# Mutating a nanobody against a Ruminococcus STAS-like protein

The surface this nanobody covered ran along a strand of the target, through a short loop and onto a helix, with hydrophobic side chains lying among lysines and aspartates. The target was a STAS-like domain-containing protein from Ruminococcus, possibly just one domain of it. Every structure and every effect on binding described here was computed, not measured.

Target sequence: MNENTTNIIVKDYINKTQAITTADAEIIFKVISSIFDKSENVKLDFSDLNLVLSCFLNRAVGDLYGKYSNDFIKEHLSFSNVTDSDAIILKNVVDRAKDYYKDEDKAKERLKEAFNDD

Starting nanobody: EVQLVESGGGLVQAGGSLRLSCAASGSIEDSLFMRWYRQAPGKQRELVASIDFFGGKEYVDSVKGRFTISRDNAENTLYLQMNSLKPEDTAVYYCWDVDGGDDEDGYWGQGTQVTVSS

Modelled complex:
Amino acid sequence: MNENTTNIIVKDYINKTQAITTADAEIIFKVISSIFDKSENVKLDFSDLNLVLSCFLNRAVGDLYGKYSNDFIKEHLSFSNVTDSDAIILKNVVDRAKDYYKDEDKAKERLKEAFNDD
Amino acid sequence: EVQLVESGGGLVQAGGSLRLSCAASGSIEDSLFMRWYRQAPGKQRELVASIDFFGGKEYVDSVKGRFTISRDNAENTLYLQMNSLKPEDTAVYYCWDVDGGDDEDGYWGQGTQVTVSS
């Protein structure tokens, strides 16, 4: 349901037009997480960002896939004012995060099996 | 790779309506962004409408209230309903899927011509 949607204007939360550091991304990640923990919706607004780096998006958005299911994020997160070049960066971040967190679970299982080599 | 084929363009009088379709060769359900762009002769290609995987929709100001983007995941088809058409809407309209091609560029359709006569 989309009735309780919070519009997060990234530049307003990080107080700059360049979304490049993991420290700034942490601000965004924590705000999204606090809203998601209430099962509410987020619209992440890229208005007036002059530069967006993948390291920022990995922390702000990618890491959500380690905390919430793919279906939950699909139902509760939307985006606005994303340029086509930033959309490509964001798509790559999302794809790699889904694979990373799936592969992390498999890697943990392999390590457990190796230690319990019985 | 996803292939995208636009259709539904044509010649129409000002004030008329057209519905553009973009048929995808694969599933569009998980596409992060699907968009319509247009390019008038001698101009740069511009974003017209965007839909994200949550169903969030955006439009360029010049088409708000007149155009509606939508998608049908069961038919793997993106739509653009164009009402109250104006001569300045004359352009080649392109479908774009951020998830449809190589990681760097997304995937573009071949385009469909829309011509609005006064």
């Amino acid at each position: 349901m989309n009735e309780n949607t919070t519009n997060i204007i990234v530049k307003d939360y990080i107080n700059k037009t360049q979304a490049i550091t993991t420290a700034d991304a942490e601000i965004i990640f924590k705000v999204i997480s606090s809203i998601f923990d209430k099962s509410e919706n987020v619209k992440l607004d890229f208005s007036d960002l002059n530069l967006v780096l993948s390291c920022f998006l990995n922390r702000a958005v990618g890491d959500l896939y380690g905390k919430y299911s793919n279906d939950f994020i699909k139902e509760h997160l939307s985006f606005s004012n994303v340029t086509d070049s930033d959309a490509i960066i964001l798509k790559n971040v999302v794809d790699r995060a889904k694979d990373y967190y799936k592969d992390e679970d498999k890697a943990k299982e392999r390590l457990k099996e190796a230690f319990n080599d019985d | 790779e996803v292939q995208l084929v636009e259709s539904g363009g044509g010649l129409v009088q000002a004030g008329g309506s057209l519905r553009l379709s973009c048929a995808a060769s694969g599933s569009i359900e998980d596409s992060l962004f699907m968009r319509w762009y247009r390019q008038a002769p001698g101009k740069q290609r511009e974003l017209v409408a965007s839909i994200d995987f949550f169903g969030g929709k955006e439009y360029v100001d010049s088409v708000k209230g007149r155009f509606t983007i939508s998608r049908d995941n069961a038919e793997n088809t993106l739509y653009l309903q164009m009402n109250s058409l104006k001569p300045e809407d004359t352009a080649v309209y392109y479908c774009w899927d951020v998830d449809g091609g190589d990681d760097e560029d997304g995937y573009w359709g071949q385009g469909t011509q829309v011509t609005v006569s006064s």

Numbering runs sequentially along each chain, not by an antibody scheme. Each round mutated the best nanobody so far, the working design, and was compared with it.

## Round 1: Glu29Asp and Phe33Leu

With aspartate in place of Glu29 and leucine in place of Phe33, both in CDR1, predicted binding was weaker. Glu29 had made no lasting contact, whereas Phe33 had rested against the target's Phe79, Val82, Ala87 and Leu90. The variant could not be placed reliably and was dropped.

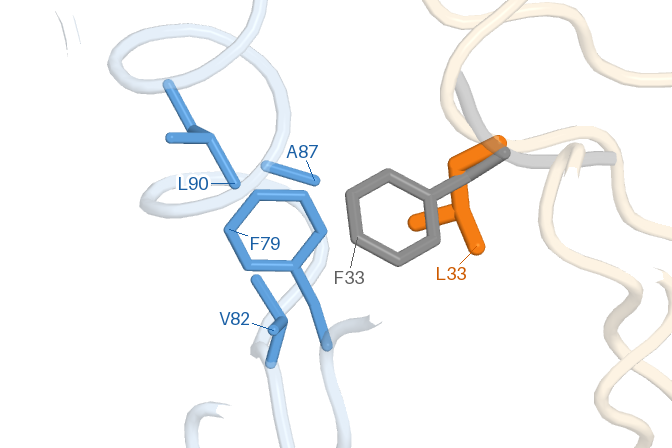
Leucine (orange) in place of Phe33 (gray), near target Phe79, Val82, Ala87 and Leu90 (blue). Dashes in these pictures mark polar contacts in a single prediction; some don't hold up in repeat predictions, and the text doesn't count them.

## Round 2: Asp30Gly, Phe33Arg and Asp52Leu

Glycine in place of Asp30, arginine in place of Phe33 and leucine in place of Asp52 lowered predicted affinity, leaving no dependable pose. Asp30 had only grazed the target's Lys74, but Asp52, in CDR2, had hydrogen-bonded to the backbone of target Phe79. Leucine's side chain cannot do that, and arginine probably suited the hydrophobic patch poorly.

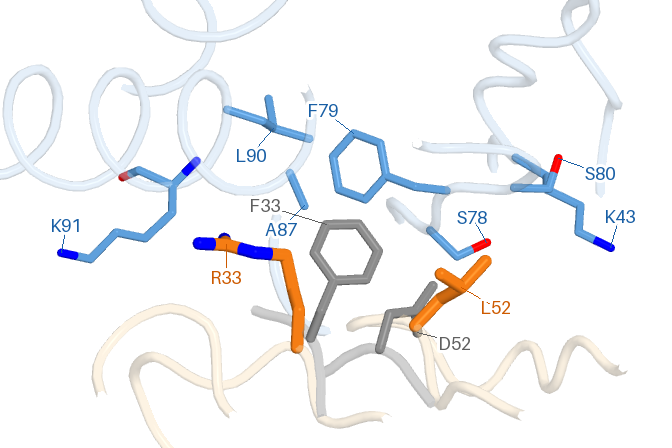
Arg33 and Leu52 overlaid on the earlier pose, near target Ser78, Phe79 and Leu90.

## Round 3: Phe53Leu and Asp102Ser

Leucine in place of Phe53 and serine in place of Asp102 gave stronger predicted binding and became the working design. Leu53 lay against the target's Lys74 as phenylalanine had, and CDR3 position 102 made no regular contact either way. The contacts left the gain unexplained.

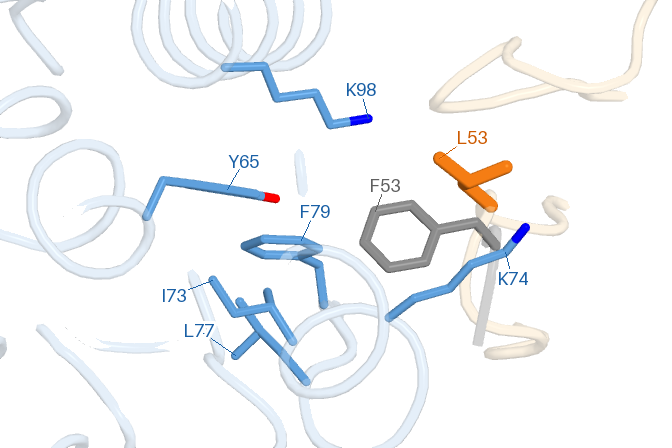
Leucine in place of Phe53, near target Lys74.

## Round 4: Phe33Tyr, Asp52Ser and Glu104Tyr

Predicted affinity was far lower with tyrosine in place of Phe33, serine in place of Asp52 and tyrosine in place of Glu104. The pose became uncertain. Glu104 had merely brushed the target's Ile88, so likelier causes were an added hydroxyl in the hydrophobic patch or a disrupted hydrogen bond at 52.

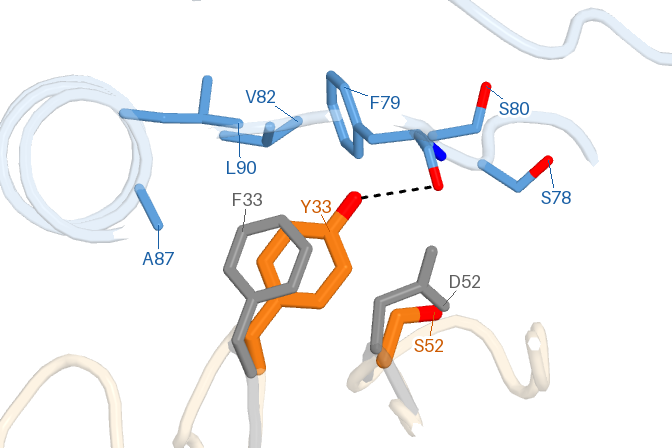
Tyr33 and Ser52, near target Phe79, Val82 and Leu90.

## Round 5: Phe33Leu

Leucine in place of Phe33, alone this time, made predicted binding much weaker, with no reliable pose. Since leucine is also hydrophobic, the patch around the target's Phe79 and Leu90 seemed to need the size and flat shape of the phenyl ring.

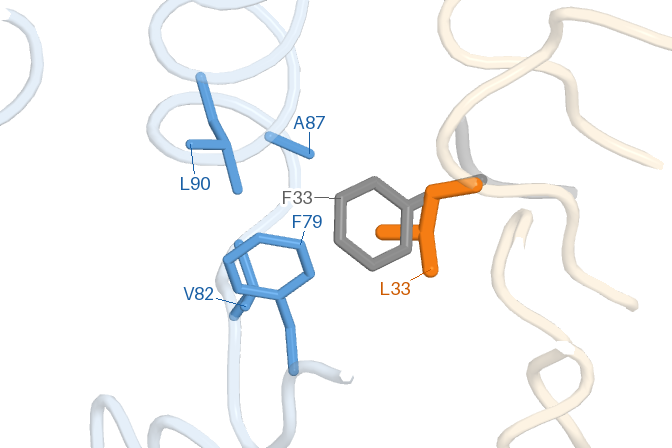
Leucine in place of Phe33, near target Phe79, Val82, Ala87 and Leu90.

## Round 6: Phe54Ala

Alanine in place of Phe54 raised predicted affinity greatly and was carried forward. The CDR2 ring had touched the target's Lys74, Leu77, Ser78 and Phe79, while alanine touched only Ser78. Yet the nanobody's Glu29 and Asp30 gained salt bridges to Lys74, and its Leu32 reached target Val94. Removing bulk may have let CDR1 settle more favorably.

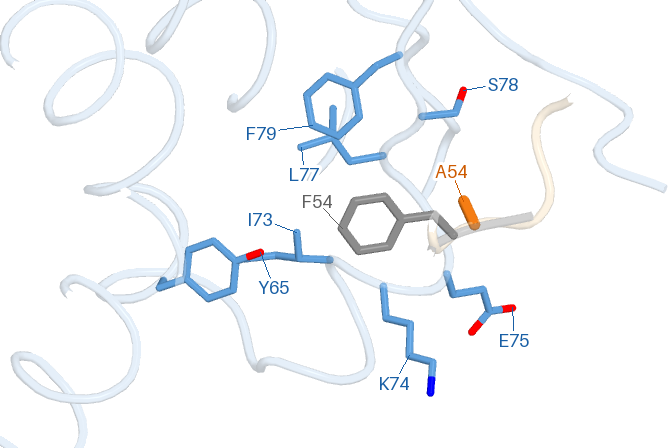
Alanine in place of Phe54, near target Lys74, Leu77, Ser78 and Phe79.

## Round 7: Glu29Ala and Asp105Pro

With alanine in place of Glu29 and proline in place of Asp105, predicted binding was essentially unchanged, and neither was kept. Ala29 lost the salt bridge to the target's Lys74 but retained a backbone hydrogen bond to it, suggesting the charge was dispensable. Position 105 skimmed target Ile88 before and after.

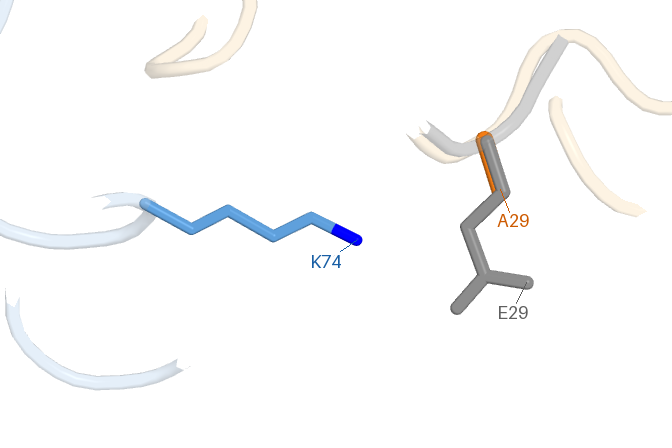
Alanine in place of Glu29, beside target Lys74.

## Round 8: Leu32Glu and Asp52Leu

Glutamate in place of Leu32 and leucine in place of Asp52 left predicted affinity far lower and the pose unresolved. Leu32 had nestled against the target's Leu90, Lys91 and Val94, a largely nonpolar setting. Burying a charge there or losing Asp52's hydrogen bond could each have been responsible.

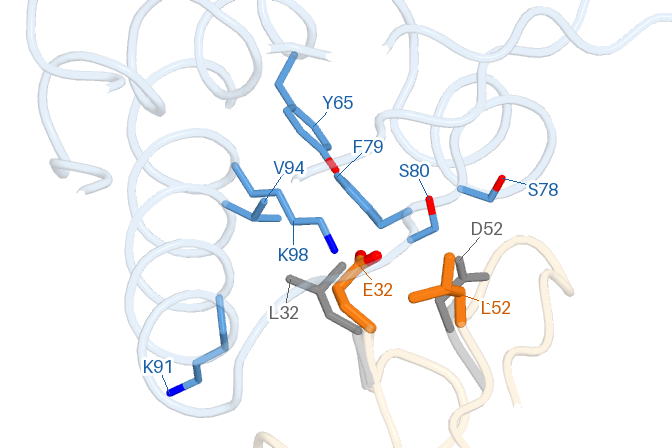
Glu32 and Leu52 overlaid on the earlier pose, near target Phe79, Lys91 and Val94.

## Round 9: Leu32Asp, Ala54Gly and Glu104Leu

Predicted binding was much weaker with aspartate in place of Leu32, glycine in place of Ala54 and leucine in place of Glu104. Asp32 formed a salt bridge with the target's Lys91 but gave up Leu90 and Val94. Gly54 lost target Ser78, Glu29 lost its salt bridge, and position 104 stayed peripheral. The new charge pair apparently could not offset these losses.

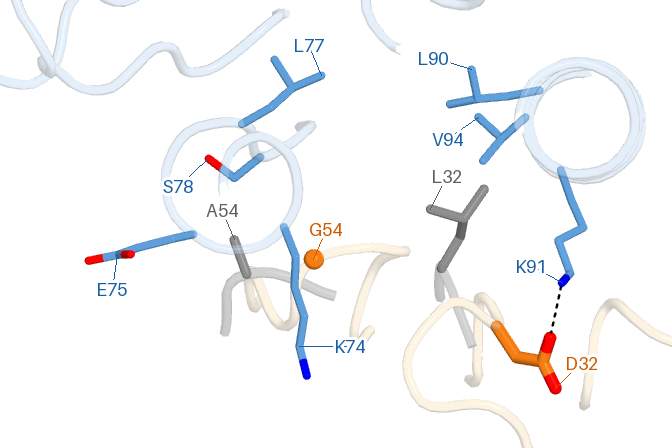
Asp32 and Gly54, near target Ser78, Leu90, Lys91 and Val94.

## Round 10: Arg35Tyr and Asp52Glu

Tyrosine in place of Arg35 and glutamate in place of Asp52 sharply lowered predicted affinity, and no trustworthy pose emerged. Arg35 had hydrogen-bonded to the backbone of target Val82 and paired with target Asp84. Tyrosine lacked its charge, and glutamate may have been too long to reproduce Asp52's bond.

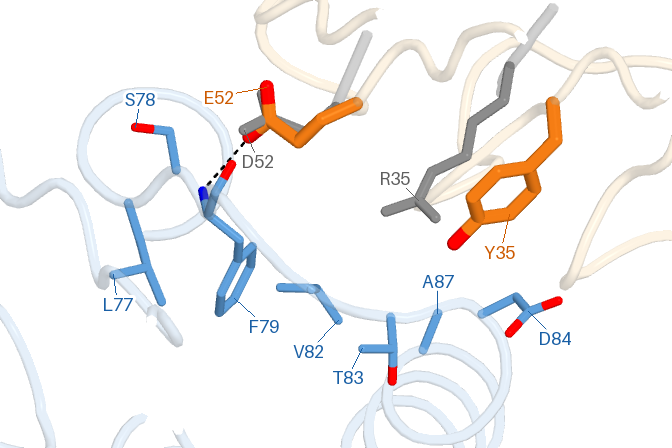
Tyr35 and Glu52, near target Phe79, Val82 and Asp84.

## Round 11: Leu32Met and Trp96Lys

Methionine in place of Leu32 and lysine in place of Trp96 made predicted binding far weaker. Met32 kept leucine's contacts and added the target's Phe79. Lys96 traded tryptophan's packing against target Asp84 and Ile88 for a salt bridge to Asp84, while the nanobody's Val98 came away from the helix. Losing the large ring, which may have supported CDR3, was the likelier cause.

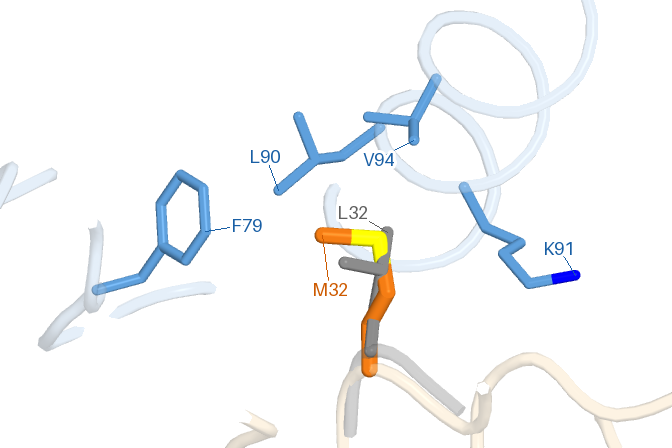
Methionine in place of Leu32, near target Phe79, Leu90, Lys91 and Val94.

## Round 12: Asp105Lys

Lysine in place of Asp105 left predicted affinity about level and was not adopted. A faint contact with the target's Ile88 disappeared, as did Leu32's with target Val94. Charge at this fringe position seemed to matter little.

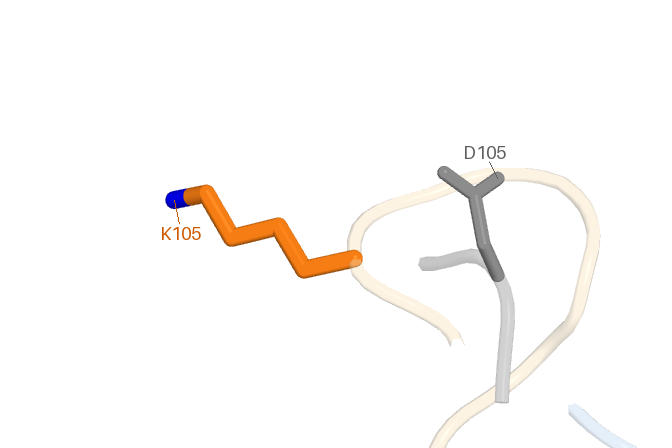
Lysine in place of Asp105, with the old nanobody overlaid on the new pose and no target residue close enough to draw.

## Round 13: Asp30Glu, Leu53Glu and Trp96Asn

With glutamate in place of both Asp30 and Leu53, and asparagine in place of Trp96, predicted binding was much weaker. Glu53 gained a salt bridge to the target's Lys98, but position 30 lost its bridge to Lys74. Asn96 made no lasting contact, and Val98 slipped off target Lys91, again suggesting a supporting role for tryptophan.

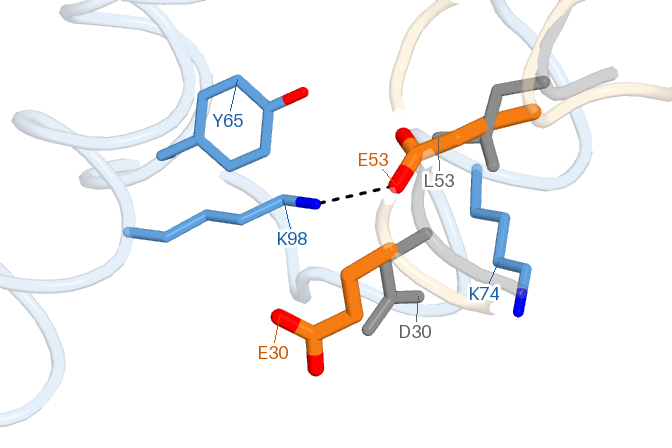
Glu53 and Glu30, near target Tyr65, Lys74 and Lys98.

## Round 14: Asp99Lys, Gly100Leu and Asp105Pro

Lysine in place of Asp99, leucine in place of Gly100 and proline in place of Asp105 gave higher predicted affinity and became the working design. Asp99 had paired with the target's Lys91 but sat near the like-charged Asp95; Lys99 only grazed Lys91. Leu100 met target Lys91 and Val94, which glycine had not reached, and Pro105 settled against Ile88.

The backbones of the nanobody's Gly101 and Ser102 also gained hydrogen bonds to target Asp95 and Lys91, respectively. A better-seated CDR3 apparently outweighed the lost salt bridges, including those of Glu29 and Arg35, though no single mutation could be credited.

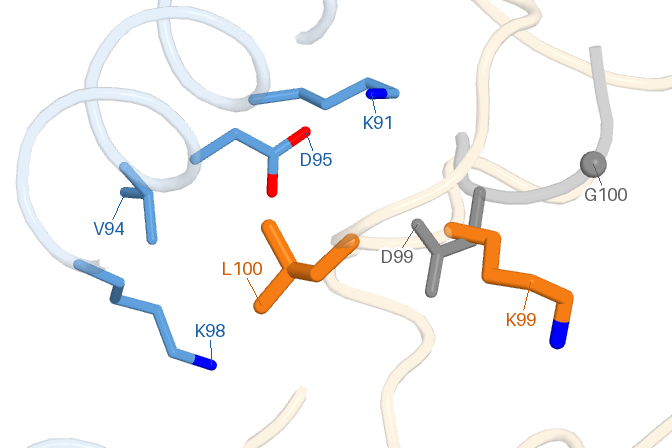
Leu100 and Lys99, with the old nanobody overlaid on the new pose, near target Lys91, Val94 and Asp95.

## Round 15: Asp52Ile and Leu100Arg

Predicted affinity was far lower with isoleucine in place of Asp52 and arginine in place of Leu100, and the variant had no dependable pose. Isoleucine's side chain could not hydrogen-bond to the target's strand, and arginine may have been repelled by target Lys91.

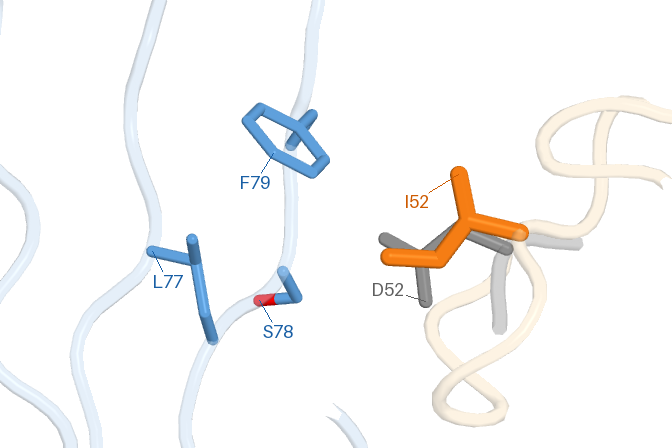
Isoleucine in place of Asp52, near target Leu77, Ser78 and Phe79.

## Round 16: Leu32Asn and Glu58Asn

Asparagine in place of both Leu32 and Glu58 weakened predicted binding greatly, leaving the pose uncertain. Leu32 had lain against the target's Leu90 and Lys91, while Glu58 had touched target Ser80 and hydrogen-bonded to the backbone of Asn81. Asparagine was perhaps too polar for the first site or too short for the second.

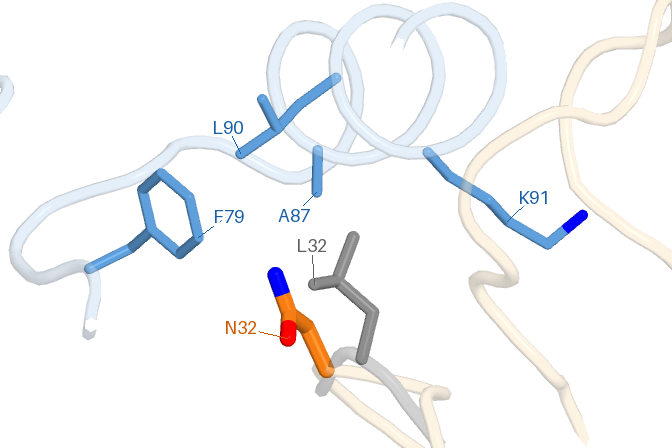
Asparagine in place of Leu32, near target Phe79, Leu90 and Lys91.

## What this target wants

The best design came from round 14 and carried Leu53, Ala54, Lys99, Leu100, Ser102 and Pro105. Its interface was modelled with confidence, and its predicted binding was far stronger than the starting nanobody's.

Best design: EVQLVESGGGLVQAGGSLRLSCAASGSIEDSLFMRWYRQAPGKQRELVASIDLAGGKEYVDSVKGRFTISRDNAENTLYLQMNSLKPEDTAVYYCWDVKLGSDEPGYWGQGTQVTVSS

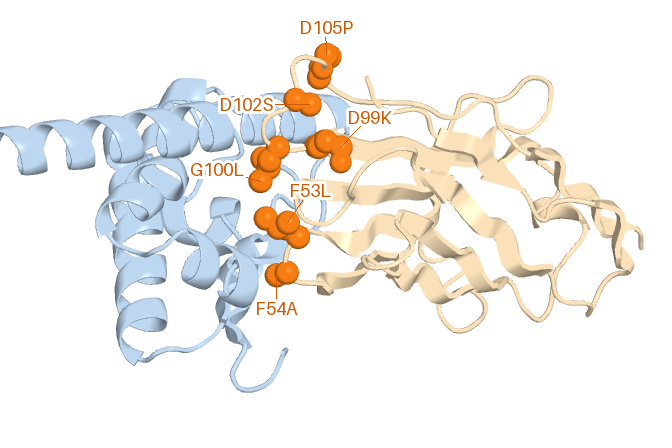
The whole complex, with the target pale blue, the nanobody pale orange and the mutated side chains as orange spheres.

The predictions favor hydrophobic cover on the target's nonpolar surface: phenylalanine at nanobody position 33, leucine at 32 and 100, and tryptophan at 96. They favor a small alanine at 54, and keeping Asp52, Glu58 and Arg35 to hydrogen-bond with the target's backbone. Only Phe33 and Ala54 were supported by single mutations; the rest is inferred from combinations.

They argue against restoring the ring at 54, trading hydrophobic packing for salt bridges, or replacing Asp52, since every variant that changed it lost a reliable pose. The side chains at 29 and 105 appeared more forgiving.